Student: The target is the molybdopterin synthase sulfur carrier subunit from Chengkuizengella.

Target sequence: MMIKILFFAGLADAAGVREIKIDLTKPNMTIESVKQLLKNQYSSAAFIDELDKSFASINQEYVNQDTVVTENDEVAFIPPVSGG

Starting antibody Fv: VH: EVQLVQSGAEVKKPGESLRISCKGSGYTFTSNSIEWVRQMPGKGLEWMGDIYLPISYTTYSPSFQGHVTISADKSISTAYLQWSSLKASDTAMYYCARESDFWSSGLAYWGQGTLVTVSS VL: DIVMTQTPLSLPVTPGEPASISCKSSQSLQDPFNSPMELTWYLQKPGQSPQLLIYWDSNRASGVPDRFSGSGSGTDFTLKISRVEAEDVGVYYCQNRLGIPYTFGQGTKLEIK

Predicted complex (target, then binder):
């Protein structure tokens, strides 16, 4: 199952990329399980902290952590904007 | 068909401001990014930055951070590149471009370019 | 920044002959999830906007003739033209699409000699 993941702001900085494409091998992966997969790969405190603060969207609609991802989803992790 | 149409050529003096535009049509403008590429006379291509339109999030190449502003007006399907104070070294061709689709990469659609000439 | 280095910078070719262009990146263009390699190729014909030739290292863009092929691994990429035609004249660019800034190579000017 192929999905695209977008990182913004501090997540992109900490990961060193802002877009990745992942072939998920497990069925019924949720946003929370995708976040865990990402933390295993990008294990810096900066990345983990920013990811835990981030909103998630699927195909440009905000979703909760229990939402299941499907084939060809665009998943975005959007850190909250700090001050303006 | 997907089209990116850019504003016309500009002749400016150092210190003047300028905003050039890129109008998208033939697709849902707000579901994609618009990227900007500079080409100085006789030189190669340089990625300047982009705007991810779903959330209007801008990203700049470090070489252009603080020198240009990328923005958009979603209501008229138009992206912008602007300078508050032009320099002679800003003389170049400027392209807007976007990617093809979800499972491709690279800039499949390009505007026709906007030539900006900055001279005293 | 990921530095993209093209060789040669100038490539005179006799029509009907093959051509090969090298592009090297300063770091791998494949992330640890084994996603497609994020290397693209463009052709800019004289007086025109660039056009996409190859994405993800080896995938031809829509409408690109099959005489164009891309290959590579990690940091070393090659664009090949099996038989150069007059319409292939222009400047070829590789581009990193993995990490920002999405840097281009210096360009390779292909000319008919």

Tutor: All structures and binding outcomes here are computational predictions, and none has been measured.

Student: Numbering each chain sequentially, what does heavy-chain E99R do?

Tutor: The modelled interface improves greatly, and this mutant becomes the parent sequence. E99, in CDR-H3, puts a negative charge close to target E19, whereas arginine forms a salt bridge with it. Turning repulsion into attraction probably outweighs the costs: the arginine lies near the positive target K4, heavy-chain I55 loses contact with target I78, and heavy-chain W103 loses a hydrogen bond to target N72.

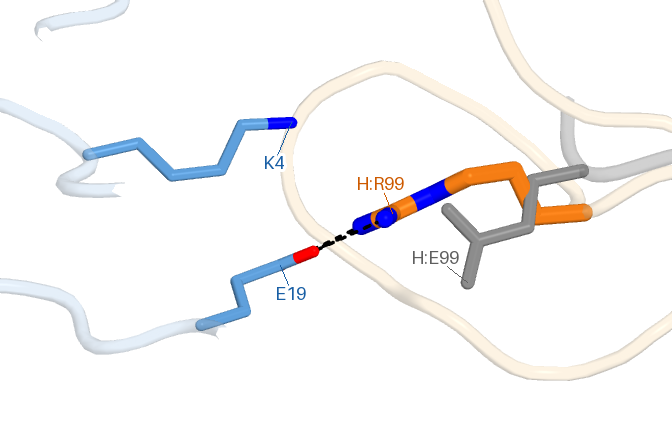
Heavy-chain E99R beside target K4 and E19, with the old side chain gray, the new one orange and target residues blue. In every panel, a dashed line is a polar contact in that particular model; the text follows the consensus of the predictions, so the two can differ.

Student: What about light-chain E38Y?

Tutor: It is predicted to destabilize the complex severely. E38, in CDR-L1, forms a salt bridge with target K21. Tyrosine instead rests against target E19 and hydrogen-bonds to its backbone. Those contacts seem a poor exchange for the charge pair, even with some added heavy-chain packing, so E38 stays.

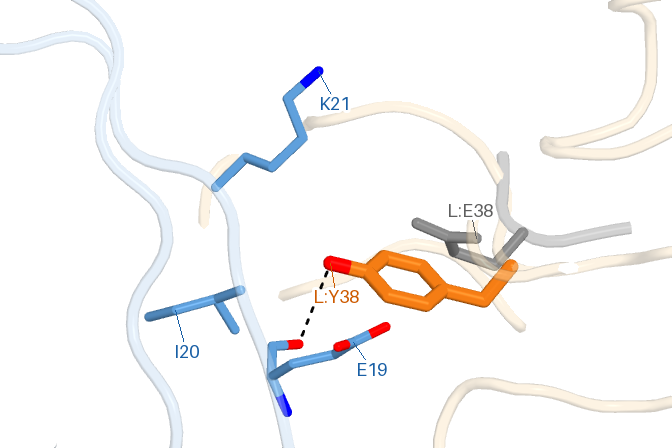
Light-chain E38Y with target E19, I20 and K21.

Student: How does heavy-chain F102I fare?

Tutor: It underperforms the parent sequence in silico. In CDR-H3, the ring of F102 lies against target K4, N72 and E74. Isoleucine preserves the backbone hydrogen bond to K4 but loses that packing, which suggests that a hydrophobic side chain also needs the shape and reach to cover this surface.

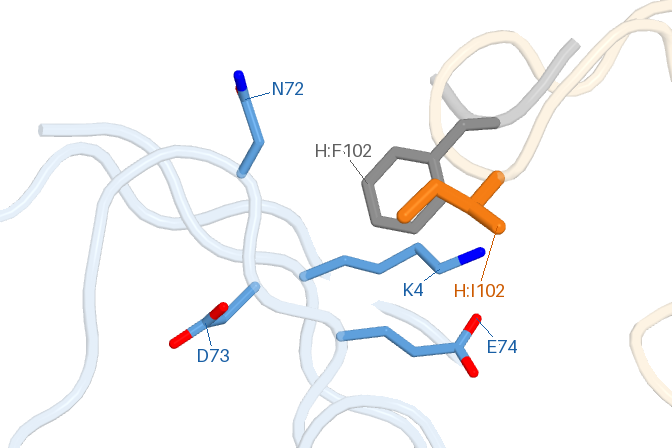
Heavy-chain F102I near target K4, N72, D73 and E74.

Student: And heavy-chain Y52S?

Tutor: This mutant is far inferior by the score. Y52, in CDR-H2, does two jobs: it presses against the hydrophobic target residues L6 and F8, and it hydrogen-bonds to target E74. Serine also has a hydroxyl, but appears too short for either job and only grazes target R18.

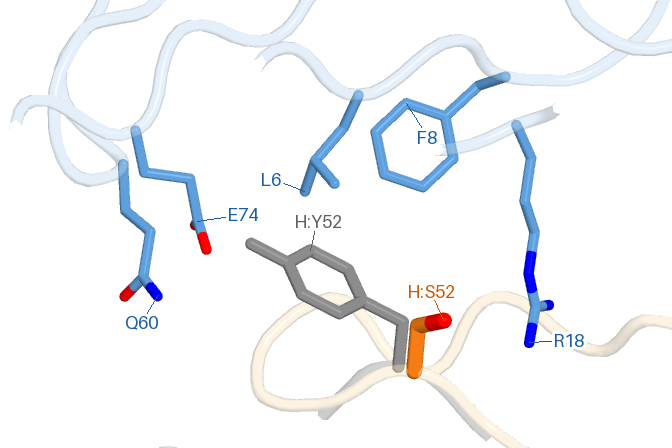
Heavy-chain Y52S among target L6, F8, R18, Q60 and E74.

Student: What happens with heavy-chain F102P?

Tutor: The modelled interface deteriorates. Like isoleucine, proline retains the backbone hydrogen bond to target K4 and gives up the ring's packing against target K4, N72 and E74, the likely cause. Elsewhere, light-chain P36 gains contact with target M2, while light-chain L98 loses contact with target V17.

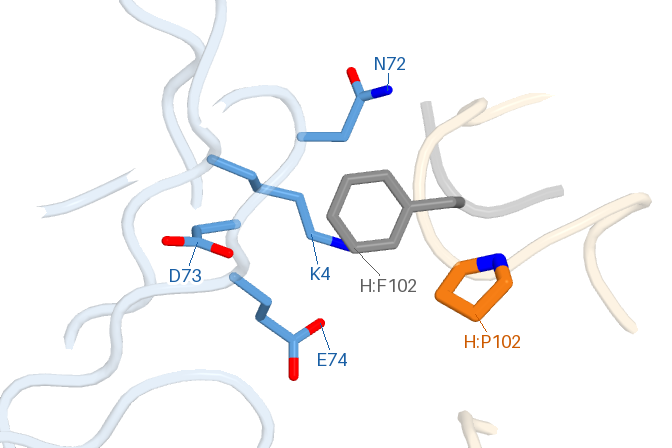
Heavy-chain F102P with target K4, N72, D73 and E74.

Student: What is the prediction for heavy-chain W103F?

Tutor: The substitution is predicted to be damaging. Either ring at this CDR-H3 position touches target M2, I3, K4, K21 and N72, so the local contacts do not explain the difference. The larger tryptophan may cover them more fully. Light-chain L98 also stops packing against target V17, which could contribute.

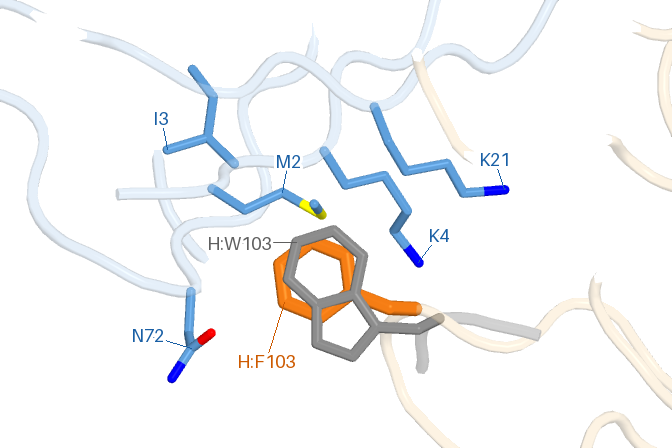
Heavy-chain W103F against target M2, I3, K4, K21 and N72.

Student: How about light-chain F33R?

Tutor: It underperforms by a wide margin in silico. F33, in CDR-L1, nestles into a largely hydrophobic patch formed by target I20, I22, L37, L38, Q41 and Y42. Arginine keeps only Q41, and the neighboring light-chain D31 and P32 lose their contacts with target I20 and Q41, respectively. The patch probably offers too little to compensate for burying a charge.

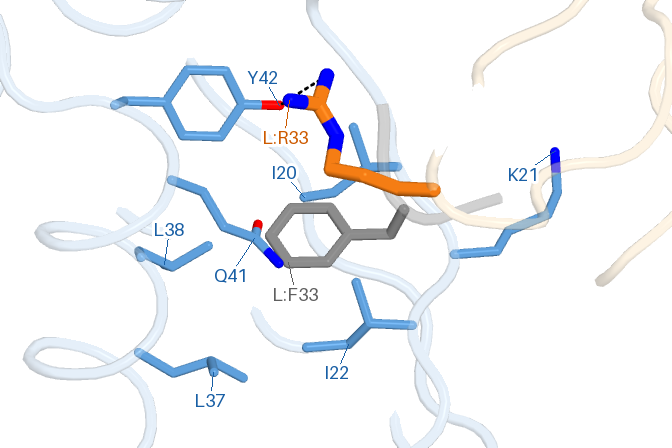
Light-chain F33R with target I20, K21, I22, L37, L38, Q41 and Y42.

Student: What does light-chain P101T do?

Tutor: It is predicted to stabilize the complex, and it joins heavy-chain E99R in the parent sequence. Neither proline nor threonine at this CDR-L3 position touches the target consistently. The gains in packing appear elsewhere: light-chain I100 with target A12, heavy-chain Y57 with target A9, and heavy-chain T59 with target R18. Proline restricts the backbone, so replacing it may let nearby residues settle, though that is an inference.

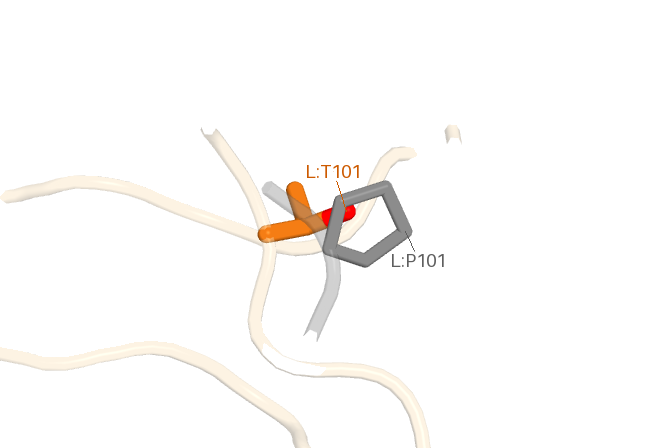
Light-chain P101T, with no target residue near enough to be drawn.

Student: And light-chain L98F?

Tutor: The modelled interface is about as good as before, and the parent sequence keeps leucine. Both side chains, in CDR-L3, lean on target V17, and the ring finds no further partner. Light-chain E38 also ends up near the similarly charged target E19, with no evident net cost.

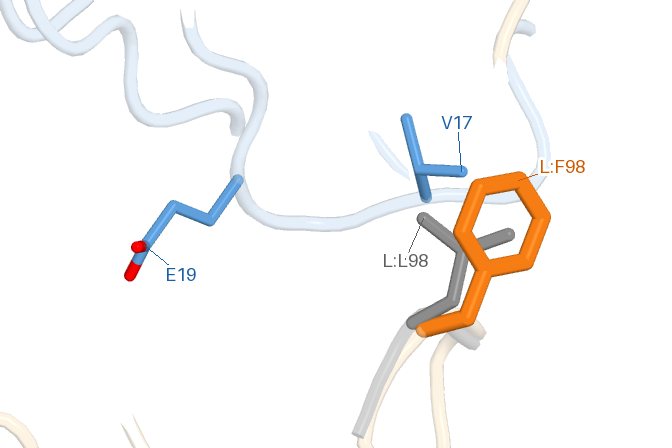
Light-chain L98F beside target V17 and E19.

Student: How does light-chain L98I compare with the parent sequence?

Tutor: It is roughly level by the score and is not adopted. Isoleucine gives up leucine's packing against target V17 and merely brushes target G16 through E19, while light-chain E38 again approaches target E19. Close packing at position 98 therefore seems to contribute little.

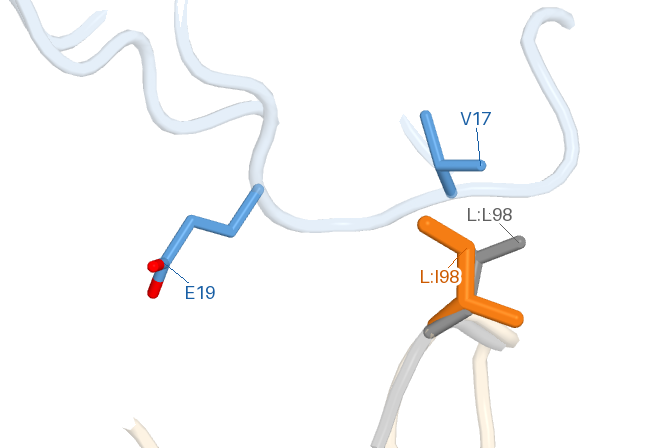
Light-chain L98I beside target V17 and E19.

Student: What about heavy-chain F102L?

Tutor: It is inferior to the parent sequence by the score. The backbone hydrogen bond to target K4 survives, but the packing against target K4, N72 and E74 disappears. Isoleucine, proline and leucine all share this pattern, suggesting that a flat aromatic ring fits along these polar side chains in a way the aliphatic replacements do not.

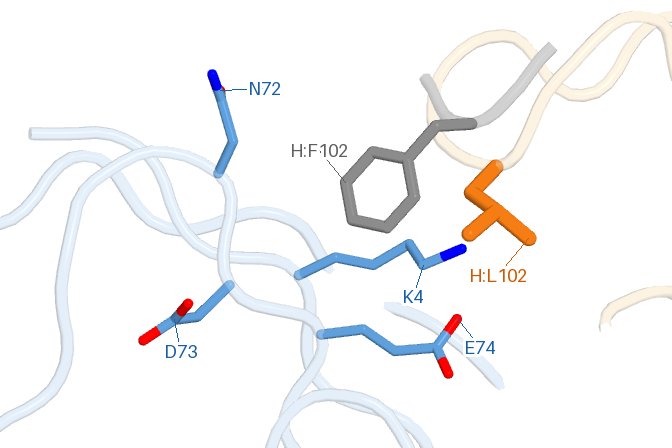
Heavy-chain F102L near target K4, N72, D73 and E74.

Student: What comes of light-chain I100L?

Tutor: It is predicted to be tolerated, without a gain, so isoleucine stays. In CDR-L3, I100 lies against target A12, G16, V17 and R18. Leucine trades packing with R18 for packing with target D13 and keeps the backbone hydrogen bond to R18, apparently an even exchange.

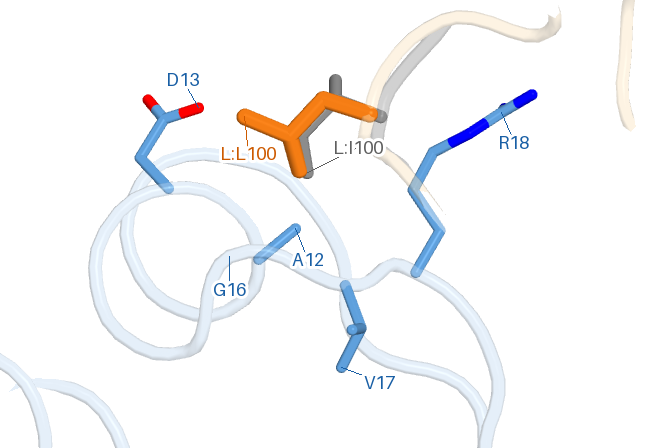
Light-chain I100L among target A12, D13, G16, V17 and R18.

Student: And heavy-chain S31T?

Tutor: It performs much like the parent sequence in silico and is not carried forward. S31, in CDR-H1, makes backbone and side-chain hydrogen bonds with target Q60, while threonine hardly reaches that residue. Those bonds may be worth little because water can satisfy the same groups.

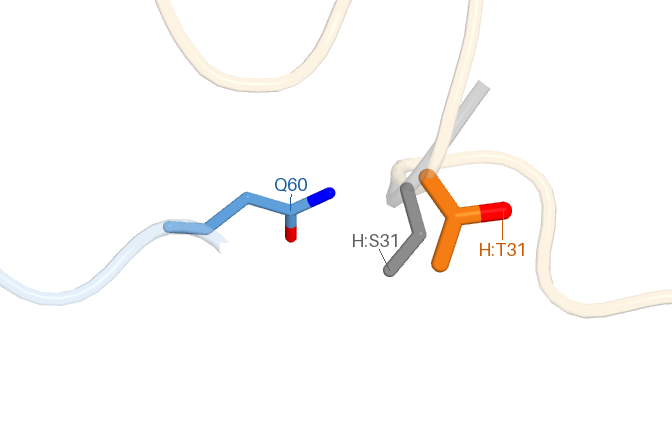
Heavy-chain S31T next to target Q60.

Student: How does light-chain Y102S fare?

Tutor: The substitution is predicted to be tolerated, with no advantage, so tyrosine remains. Y102, in CDR-L3, rests against target R18 and hydrogen-bonds to it, whereas serine has no consistent contact. Light-chain I100 also loses packing with R18, and light-chain F33 with target L37 and L38, while light-chain E38 nears target E19. Meanwhile, target K21 gains a backbone hydrogen bond with heavy-chain W103 and packing with light-chain S35. These gains may compensate, but the contacts do not fully explain the neutral result.

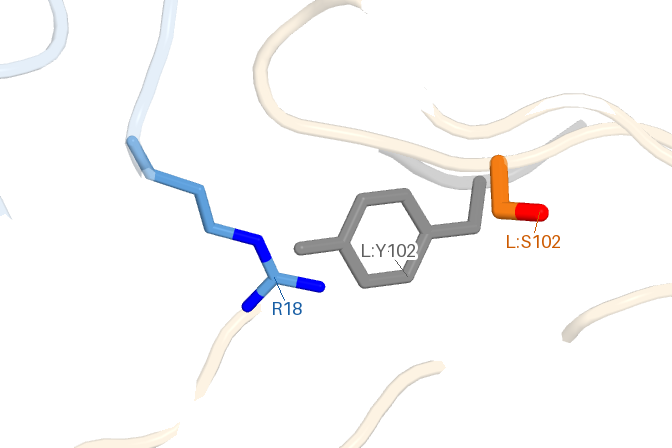
Light-chain Y102S next to target R18.

Student: What happens with heavy-chain S31H?

Tutor: There is little change by the score, and the parent sequence keeps serine. Histidine loses the backbone hydrogen bond with target Q60, but its side chain bonds to that residue and packs against it. With serine, threonine and histidine all comparable, this position looks permissive.

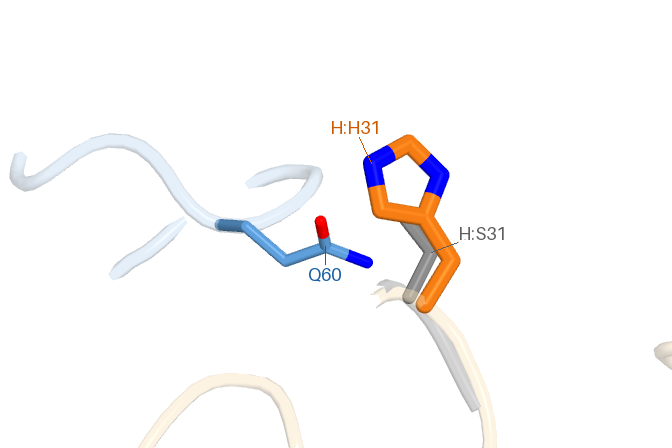
Heavy-chain S31H with target Q60.

Student: What does heavy-chain D50S do?

Tutor: The modelled interface deteriorates sharply. D50, in CDR-H2, forms a salt bridge with target R18. Neutral serine makes only glancing contact with that arginine, and light-chain I100 loses its packing against it too. Set beside light-chain Y102S, this suggests that R18 needs its charged partner much more than its hydrogen bond with tyrosine.

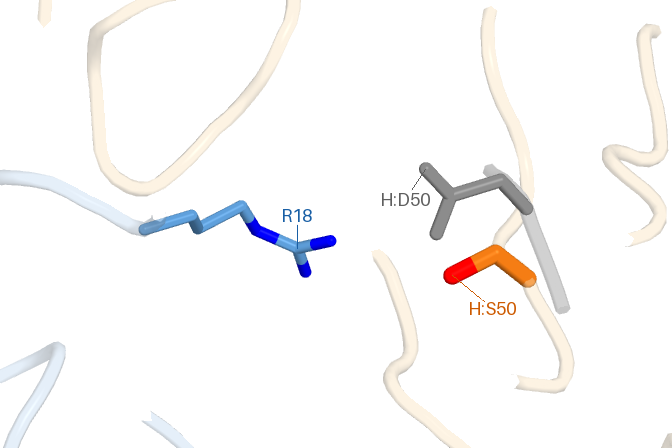
Heavy-chain D50S beside target R18.

Student: Which design is best overall?

Tutor: The one carrying heavy-chain E99R and light-chain P101T. It far outperforms the starting antibody in silico, and its interface is predicted with confidence.

Final sequence: VH: EVQLVQSGAEVKKPGESLRISCKGSGYTFTSNSIEWVRQMPGKGLEWMGDIYLPISYTTYSPSFQGHVTISADKSISTAYLQWSSLKASDTAMYYCARRSDFWSSGLAYWGQGTLVTVSS VL: DIVMTQTPLSLPVTPGEPASISCKSSQSLQDPFNSPMELTWYLQKPGQSPQLLIYWDSNRASGVPDRFSGSGSGTDFTLKISRVEAEDVGVYYCQNRLGITYTFGQGTKLEIK

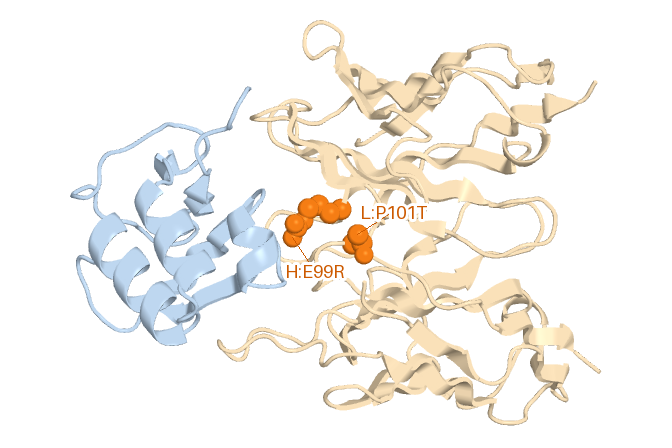
The whole final complex, with the target pale blue, the antibody pale orange and the side chains that differ from the start as orange spheres.

Student: So what does this target want from a binder?

Tutor: The predictions favor an opposite charge facing each of target R18, E19 and K21, supplied by heavy-chain D50, heavy-chain R99 and light-chain E38, respectively. They also favor aromatic side chains around those pairs: light-chain F33 in the hydrophobic patch around target I20 and L38, heavy-chain Y52 against target L6, F8 and E74, heavy-chain F102 across target K4, N72 and E74, and the large heavy-chain W103 over target M2 to K4. Threonine is preferred to proline at light-chain 101, probably through an indirect effect.

Heavy-chain 31 and light-chain 98, 100 and 102 accept the individual substitutions tried, despite touching the target. What the predictions discourage is placing an acid opposite target E19, removing the acids that pair with target R18 and K21, putting a charge into the hydrophobic patch, or exchanging the key aromatic residues for smaller or aliphatic ones.